The starting design was a 116-residue nanobody modelled against a phosphoesterase from Weissella, possibly a single domain of that protein.

Target sequence: MDYLLVSDAHGDIGILRQLFTTYRGKVTAMFYAGDSELLARDAVFNDVQTVGGNMDYDPAFAEDVLYVDDLSRIFMAHGHRYDTNYTLDALLAAGQKRDADFIVTGHTHQLGVEWFGETLVINPGSISAPRGQYRDIGGTYAILTVTETNIEVTFFDRQMNPVPHLSFNWQK

Starting design: QVQLQESGGGLVQAGGSLRLSCAASGNITFRYLIGWYRQAPGKEREFVAGIFYESTNEADSVKGRFTISRDNAKNTVYLQMNSLKPEDTAVYYCAADRMILSKEYWGQGTQVTVSS

Here is the predicted structure of the unmutated complex.
């Protein structure tokens, strides 16, 4: 099962349209982790699991999502309500209360992955305004791939090319 | 305070082998992506290989010739370089990266020179 993970576009609707149109029908589910600066009803979010971030003022955005299928329990929240600029502790606790296999977050604009016991935390980075040591990639998104035996995370640039050193594979 | 210490560089003939070691301090754990990067004169620093938990990744230019591995008991990461070519000549750097917290460390580098 493949999951598209995108975050922190900050009004760049063009890249969101391109990504969601390209991957619609080609992945199991699509996720947007907040700070679009758009309306929750915008057609770009059709068939996209979406949360609001700290720069989203439309109250129709959900604060969090729990997505469940045969292979995965995915908890998603933007992170601004969990102090993720300083710690992952509160976000991790929230996802683990939901028995999440995966926690998807944004807010920091800093791409990354980290295991906490059996839970994988994933930040796809900002597709439009990256921060941190990988900012020179010029914006990123991620694909999470889950099978009966394997977990894979690959980061991509805005041209939809995989980033060579940011592809990870683990056995369950 | 030294967080990453590289060793094993040197001069080697084309077709030869070399093994680089990166000894990490105890605070650099399995939570870090540990990797090798190289920089040839007049070129940008480029990724060579990385290890994160049991996941390994080698750049296309070295795939099949270079292998990254880890000894958890010694907190040391290795780069086995086989079938070396003159174009592999560079300063090789070990780096450790805790991605979500944007915390990174770099070694001082070790010279690898491959002669014809």
């Amino acid at each position: 099962m493949d999951y598209l993970l995108v975050s922190d576009a900050h009004g760049d609707i063009g890249i969101l349209r391109q990504l969601f149109t390209t991957y619609r029908g080609k992945v199991t589910a699509m996720f947007y982790a907040g700070d679009s600066e758009l309306l929750a009803r915008d057609a770009v979010f059709n068939d996209v699991q979406t949360v609001g971030g700290n720069m989203d003022y439309d109250p129709a955005f959900a604060e969090d999502v729990l997505y469940v299928d045969d292979l995965s329990r995915i908890f998603m929240a933007h992170g601004h309500r969990y102090d993720t600029n300083y710690t992952l502790d509160a976000l991790l606790a929230a996802g683990q209360k939901r028995d999440a296999d995966f926690i998807v977050t944004g807010h920091t604009h800093q791409l990354g992955v980290e295991w906490f016991g059996e839970t994988l935390v994933i930040n796809p980075g900002s597709i439009s305004a990256p921060r941190g040591q990988y900012r020179d990639i010029g914006g990123t998104y991620a694909i999470l791939t889950v099978t009966e035996t394997n977990i894979e995370v690959t980061f991509f640039d805005r041209q939809m090319n995989p980033v060579p050193h940011l592809s990870f594979n683990w056995q369950k | 305070q030294v967080q990453l210490q590289e060793s094993g560089g040197g001069l080697v003939q084309a077709g030869g082998s070399l093994r680089l070691s990166c000894a990490a301090s105890g605070n650099i754990t399995f939570r870090y992506l540990i990797g090798w990067y190289r920089q040839a004169p007049g070129k940008e620093r480029e990724f060579v290989a990385g290890i994160f938990y049991e996941s390994t990744n080698e750049a296309d230019s070295v795939k099949g010739r270079f292998t990254i591995s880890r000894d958890n008991a010694k907190n040391t990461v290795y780069l086995q370089m086989n079938s070396l070519k003159p174009e592999d000549t560079a300063v090789y750097y070990c780096a450790a990266d805790r991605m979500i917290l944007s915390k990174e460390y770099w070694g001082q580098g070790t010279q690898v020179t491959v002669s014809s």

Numbering runs sequentially along each chain, without an antibody scheme. The binder's CDR1 lay against the target strand carrying Glu114 and Trp115, and CDR2 covered the strand from Phe168 to Trp170. CDR3 reached from the target's helical Leu88 across Gly112 and Val113 to the loop bearing Gln133 and Tyr134.

Nothing was measured in the lab: all structures and effects on binding were computed. Each round edited the best design so far, called the reference.

## Round 1: S55G/R98K

The binder's Ser55, in CDR2, rested on the target's Phe168 and Trp170 and hydrogen-bonded to the Asn169 backbone. Arg98, in CDR3, formed a salt bridge with the target's Glu114. With S55G/R98K, predicted binding fell sharply, and the pair was dropped. The binder could no longer be placed reliably. Glycine lacks a hydroxyl and lysine has less reach than arginine, but either edit could have been responsible.

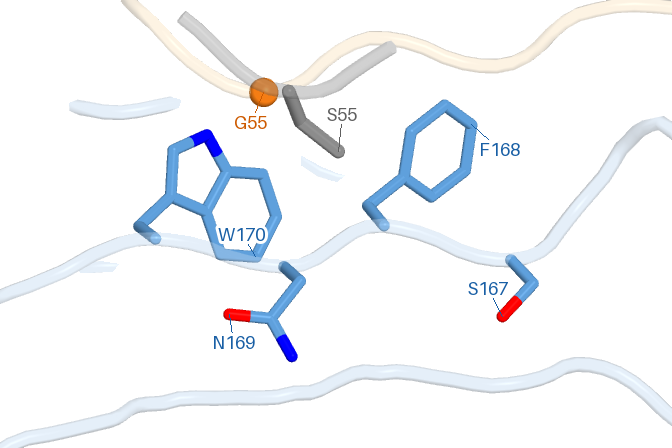
S55G is shown near the target's Phe168, Asn169 and Trp170, with the old side chain gray, the new one orange and target residues blue. These views use one predicted model apiece and draw its polar contacts as dashes; the text follows the consensus of the predictions, so the two can differ.

## Round 2: I100L

Ile100, in the binder's CDR3, sat against the target's Leu88, Gly112, Val113 and Val121. The predicted binding verdict on I100L was favorable, and it became the reference. Leucine kept those neighbors and also reached Glu114 and Asn123. Branching farther from the backbone probably let it fit this largely hydrophobic patch better.

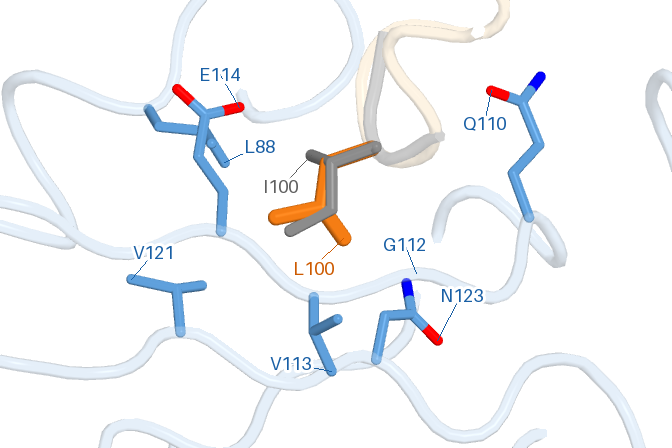
I100L is shown among the target's Leu88, Val113, Val121 and Asn123.

## Round 3: S102D

The binder's Ser102, in CDR3, hydrogen-bonded to the target's Gln110. The computed outlook for S102D was likely neutral, so serine stayed. Aspartate touched Gln110 without the hydrogen bond, suggesting that this bond contributed little.

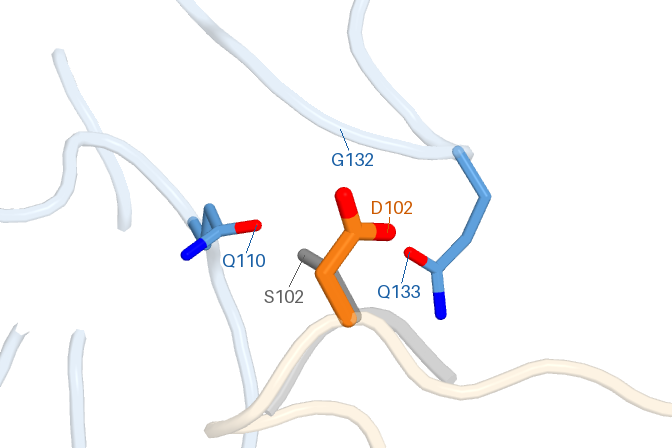
S102D is shown beside the target's Gln110 and Gln133.

## Round 4: R98A

This edit replaced the binder's Arg98, the salt-bridge partner of the target's Glu114. According to the prediction, R98A made the binder worse at holding the target, and it was rejected. Alanine made no lasting contact, and the binder's Asp97 stopped packing against the target's Tyr134. The charge pair probably helped hold CDR3 in place.

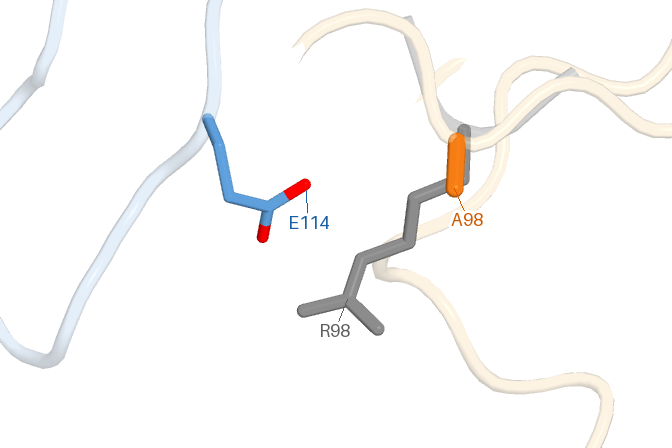
R98A is shown with the target's Glu114.

## Round 5: N57H

Asn57, in the binder's CDR2, hydrogen-bonded to the backbone of the target's Ser167. N57H left the binder neither more nor less potent at binding in the model, and was not kept. Histidine preserved the bond and leaned on the target's His165 and Ser167, while the binder's Phe52 lost touch with the target's Trp170. Gains and losses may have cancelled.

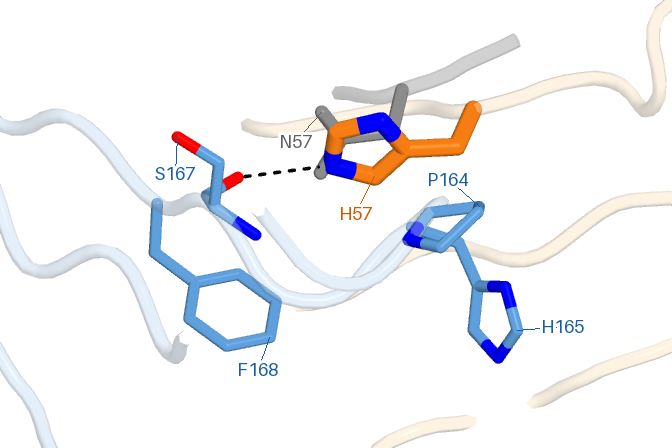
N57H is shown near the target's His165 and Ser167.

## Round 6: Y53A/S55T

The binder's Tyr53, in CDR2, lay on the target's Trp115 and hydrogen-bonded to its backbone, while Ser55 met the target's Phe168, Asn169 and Trp170. Predicted binding went down with Y53A/S55T, and the reference stood. Alanine touched Trp170 instead of Trp115. Threonine kept the Asn169 bond but left Trp170, and the binder's Leu33 and Met99 came off Phe168. Looser packing on these rings may have mattered, though neither edit could be singled out.

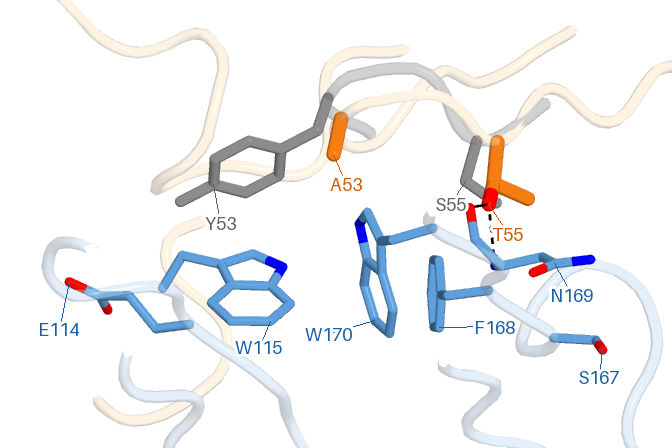
Y53A/S55T is shown with the target's Trp115, Phe168, Asn169 and Trp170.

## Round 7: L33F

Leu33, in the binder's CDR1, rested against the target's Phe168. For L33F, the predicted verdict was unfavorable, so leucine remained. Phenylalanine touched the same ring, and the contacts did not explain the decline.

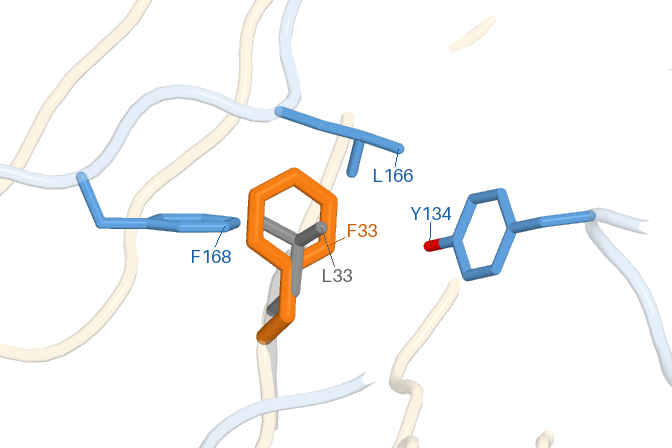
L33F is shown near the target's Tyr134 and Phe168.

## Round 8: F52L

The binder's Phe52, in CDR2, packed against the target's Val113, Phe168 and Trp170. The computed binding outlook for F52L was likely positive, and it joined I100L in the reference. Leucine stayed on both rings, and its backbone gained a hydrogen bond to Trp170. The binder's Met99 took over the Val113 contact. The smaller hydrophobic side chain may have let CDR2 settle closer.

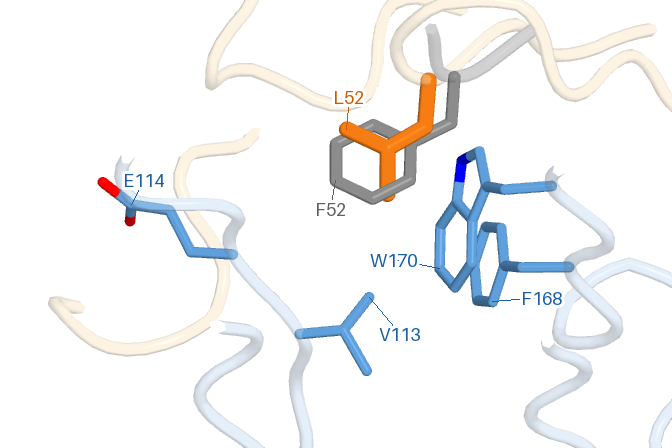
F52L is shown with the target's Val113, Phe168 and Trp170.

## Round 9: M99V

Met99, in the binder's CDR3, lay along the target's Leu111, Gly112, Val113 and Tyr134. The prediction was that M99V made the binder far worse at holding the target, and it was discarded. No dependable bound arrangement emerged. Short, branched valine probably could not span the surface that flexible methionine covered.

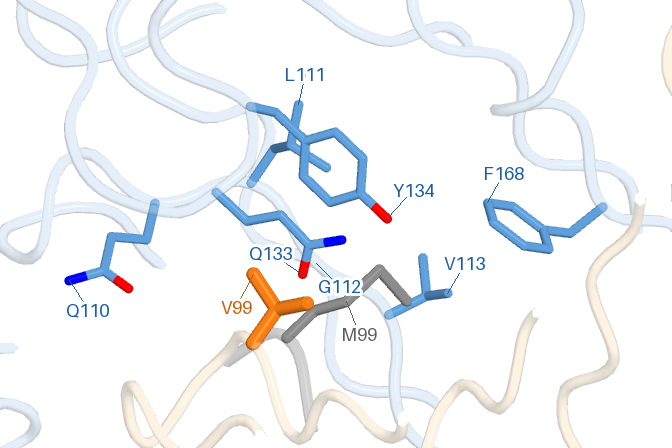
M99V is shown among the target's Leu111, Gly112, Val113 and Tyr134.

## Round 10: L33F/L100I

The binder's Leu33 touched the target's Phe168, and Leu100 occupied the patch around the target's Leu88 and Val121. L33F/L100I left predicted binding strength about the same, and was not adopted. Phenylalanine stayed on Phe168, while isoleucine traded the target's Glu114 for Ile122. Each residue had fared worse than leucine earlier, so their effects seemed to depend on the surrounding sequence; the contacts did not show how.

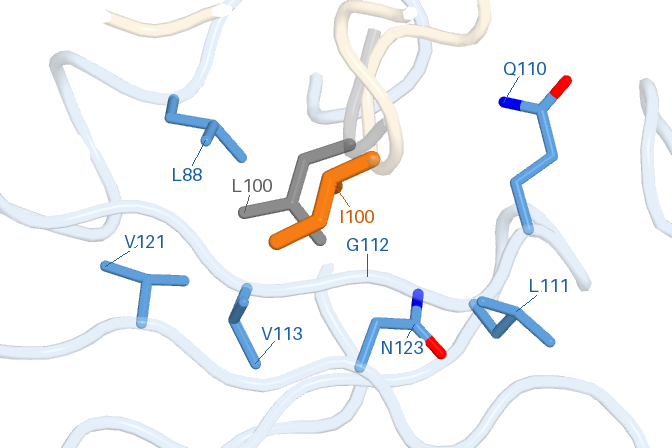
L100I is shown with the target's Leu88, Val113, Val121 and Asn123.

## Round 11: R31N/Y53K

Arg31, in the binder's CDR1, touched the target's Phe116, formed a salt bridge with Glu114 and hydrogen-bonded to the Trp115 backbone. The binder's Tyr53 also bonded to that backbone and packed on Trp115. Predicted binding went up with R31N/Y53K, and both edits entered the reference.

Asn31 paired backbone to backbone with Trp115, and both new side chains rested on that residue. The binder's Tyr32 and Glu104 reached the target's Glu114 and Gln133, respectively. Closer backbone pairing may have outweighed the lost salt bridge, but the credit belonged to the pair.

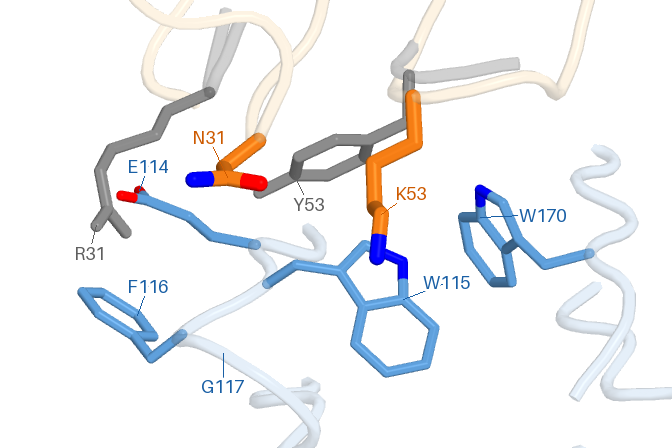
R31N/Y53K is shown beside the target's Glu114, Trp115 and Phe116.

## Round 12: L101W

The binder's Leu101, in CDR3, sat on the target's Thr87 and Leu88. The modelled verdict on L101W was unfavorable, and it was set aside. Tryptophan extended to the target's Asn85 and Tyr86, but the binder's Asn31 lost its backbone pairing and packing with the target's Trp115. The bulky ring may have shifted the binder at CDR1's expense.

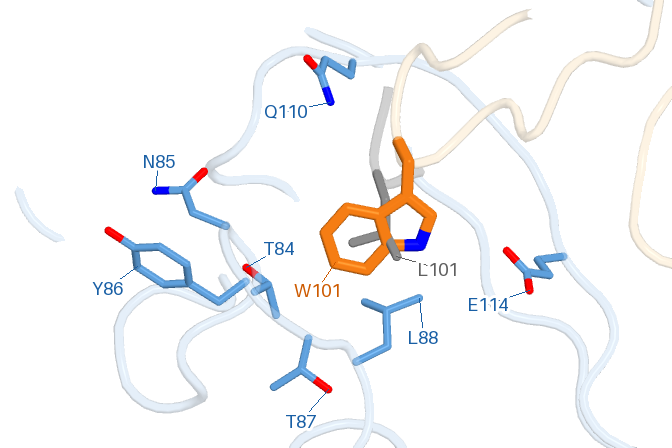
L101W is shown with the target's Asn85, Tyr86, Thr87 and Leu88.

## Round 13: S55T

The binder's Ser55 nestled against the target's Phe168, Asn169 and Trp170, bonding to the Asn169 backbone. The predicted outlook for S55T alone was likely negative, so serine was retained. Threonine kept that bond but exchanged packing on Trp170 for a hydrogen bond, and the binder's Asn57 left the target's His165. The extra methyl group probably crowded a snug site.

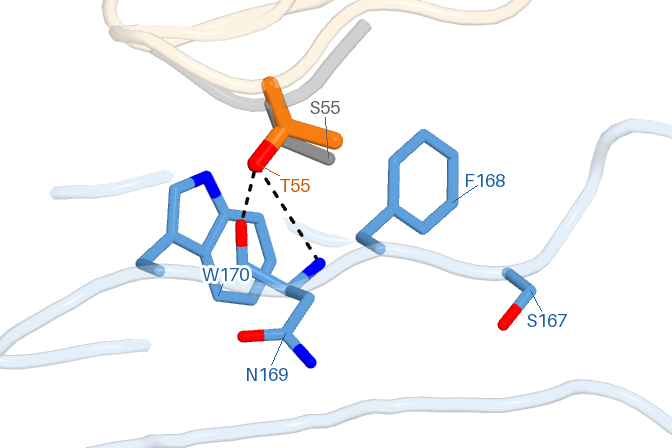
S55T is shown against the target's Phe168, Asn169 and Trp170.

## Round 14: D97N/L100H

Asp97, in the binder's CDR3, hydrogen-bonded to the target's Gln133 and Tyr134, while Leu100 filled the patch by the target's Val113 and Val121. According to the prediction, D97N/L100H weakened the binder's hold, and neither edit was kept. Asparagine merely touched Tyr134, and the binder's Tyr37 took over the hydrogen bonds. Histidine moved toward the target's Tyr86, Thr87 and Leu88. Vacating the hydrophobic patch was a plausible cost, though the edits were not separated.

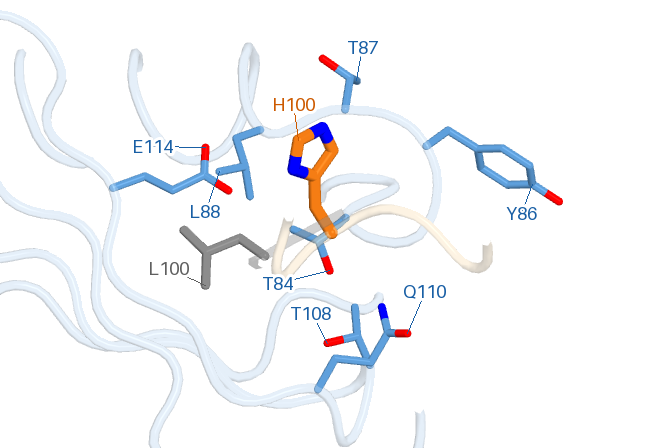
L100H is shown near the target's Tyr86, Thr87 and Leu88.

## Round 15: D97Y

This edit replaced only the binder's Asp97, which bonded to the target's Gln133 and Tyr134. D97Y rendered the binder less potent at binding in the model, and aspartate stayed. Tyrosine lay against Gln133 with neither hydrogen bond, and the binder's Met99 lost the target's Leu111. A compact carboxylate apparently suited these hydrogen-bond donors better than a large ring did.

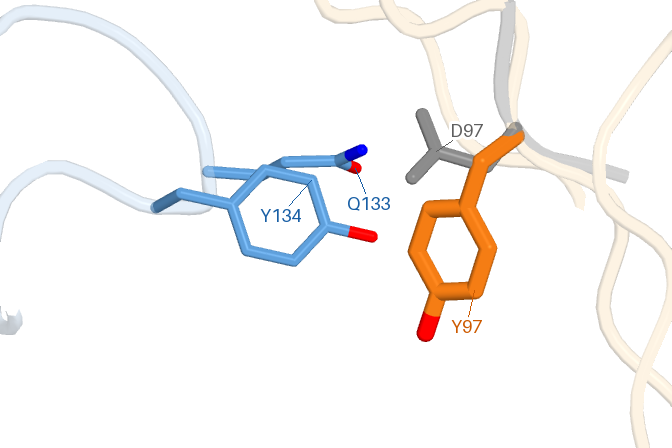
D97Y is shown with the target's Gln133 and Tyr134.

## Round 16: L33Y

The binder's Leu33 now only grazed the target's Tyr134 and Phe168. Predicted binding stayed put with L33Y, and the reference was unchanged. Tyrosine packed on Phe168 and hydrogen-bonded to the target's His165 backbone. The binder's Asn31 lost its backbone pairing with the target's Trp115, which may have offset the gain.

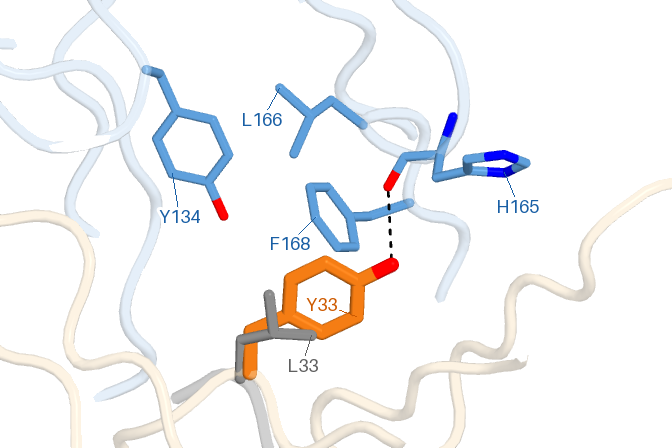
L33Y is shown near the target's His165 and Phe168.

## The resulting design

The best design was the reference from round 11, carrying R31N/F52L/Y53K/I100L. It was predicted to bind far better than the start, with a confidently modelled interface.

Final design: QVQLQESGGGLVQAGGSLRLSCAASGNITFNYLIGWYRQAPGKEREFVAGILKESTNEADSVKGRFTISRDNAKNTVYLQMNSLKPEDTAVYYCAADRMLLSKEYWGQGTQVTVSS

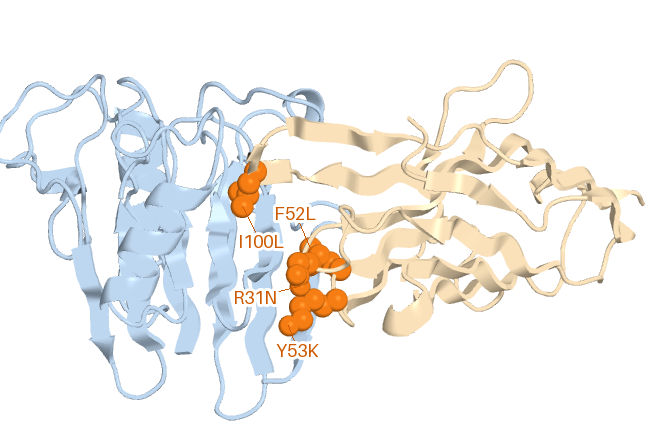
The whole final complex is shown with the target pale blue, the binder pale orange and side chains that differ from the start as orange spheres.

## What the predictions favored

In CDR3, the predictions favored Asp97 bonding to the target's Gln133 and Tyr134, Arg98 pairing with its Glu114, and long, flexible Met99 lying across its Leu111 and Gly112. Leucine suited binder position 100, by the target's Leu88 and Val121, although isoleucine was tolerated alongside L33F.

In CDR2, they favored Leu52 and small, hydroxyl-bearing Ser55 against the target's Phe168 to Trp170. The binder's Asn31 and Lys53 were favored as a pair at the target's Trp115. Binder positions 57 and 102 each tolerated the polar alternative tried.

The changes to avoid were shortening binder residues 98 or 99 and adding bulk at 55, 97 or 101. Aromatic rings at binder position 33 brought no predicted benefit. Added contacts did not reliably help, particularly when the backbone pairing with the target's Trp115 was lost along the way.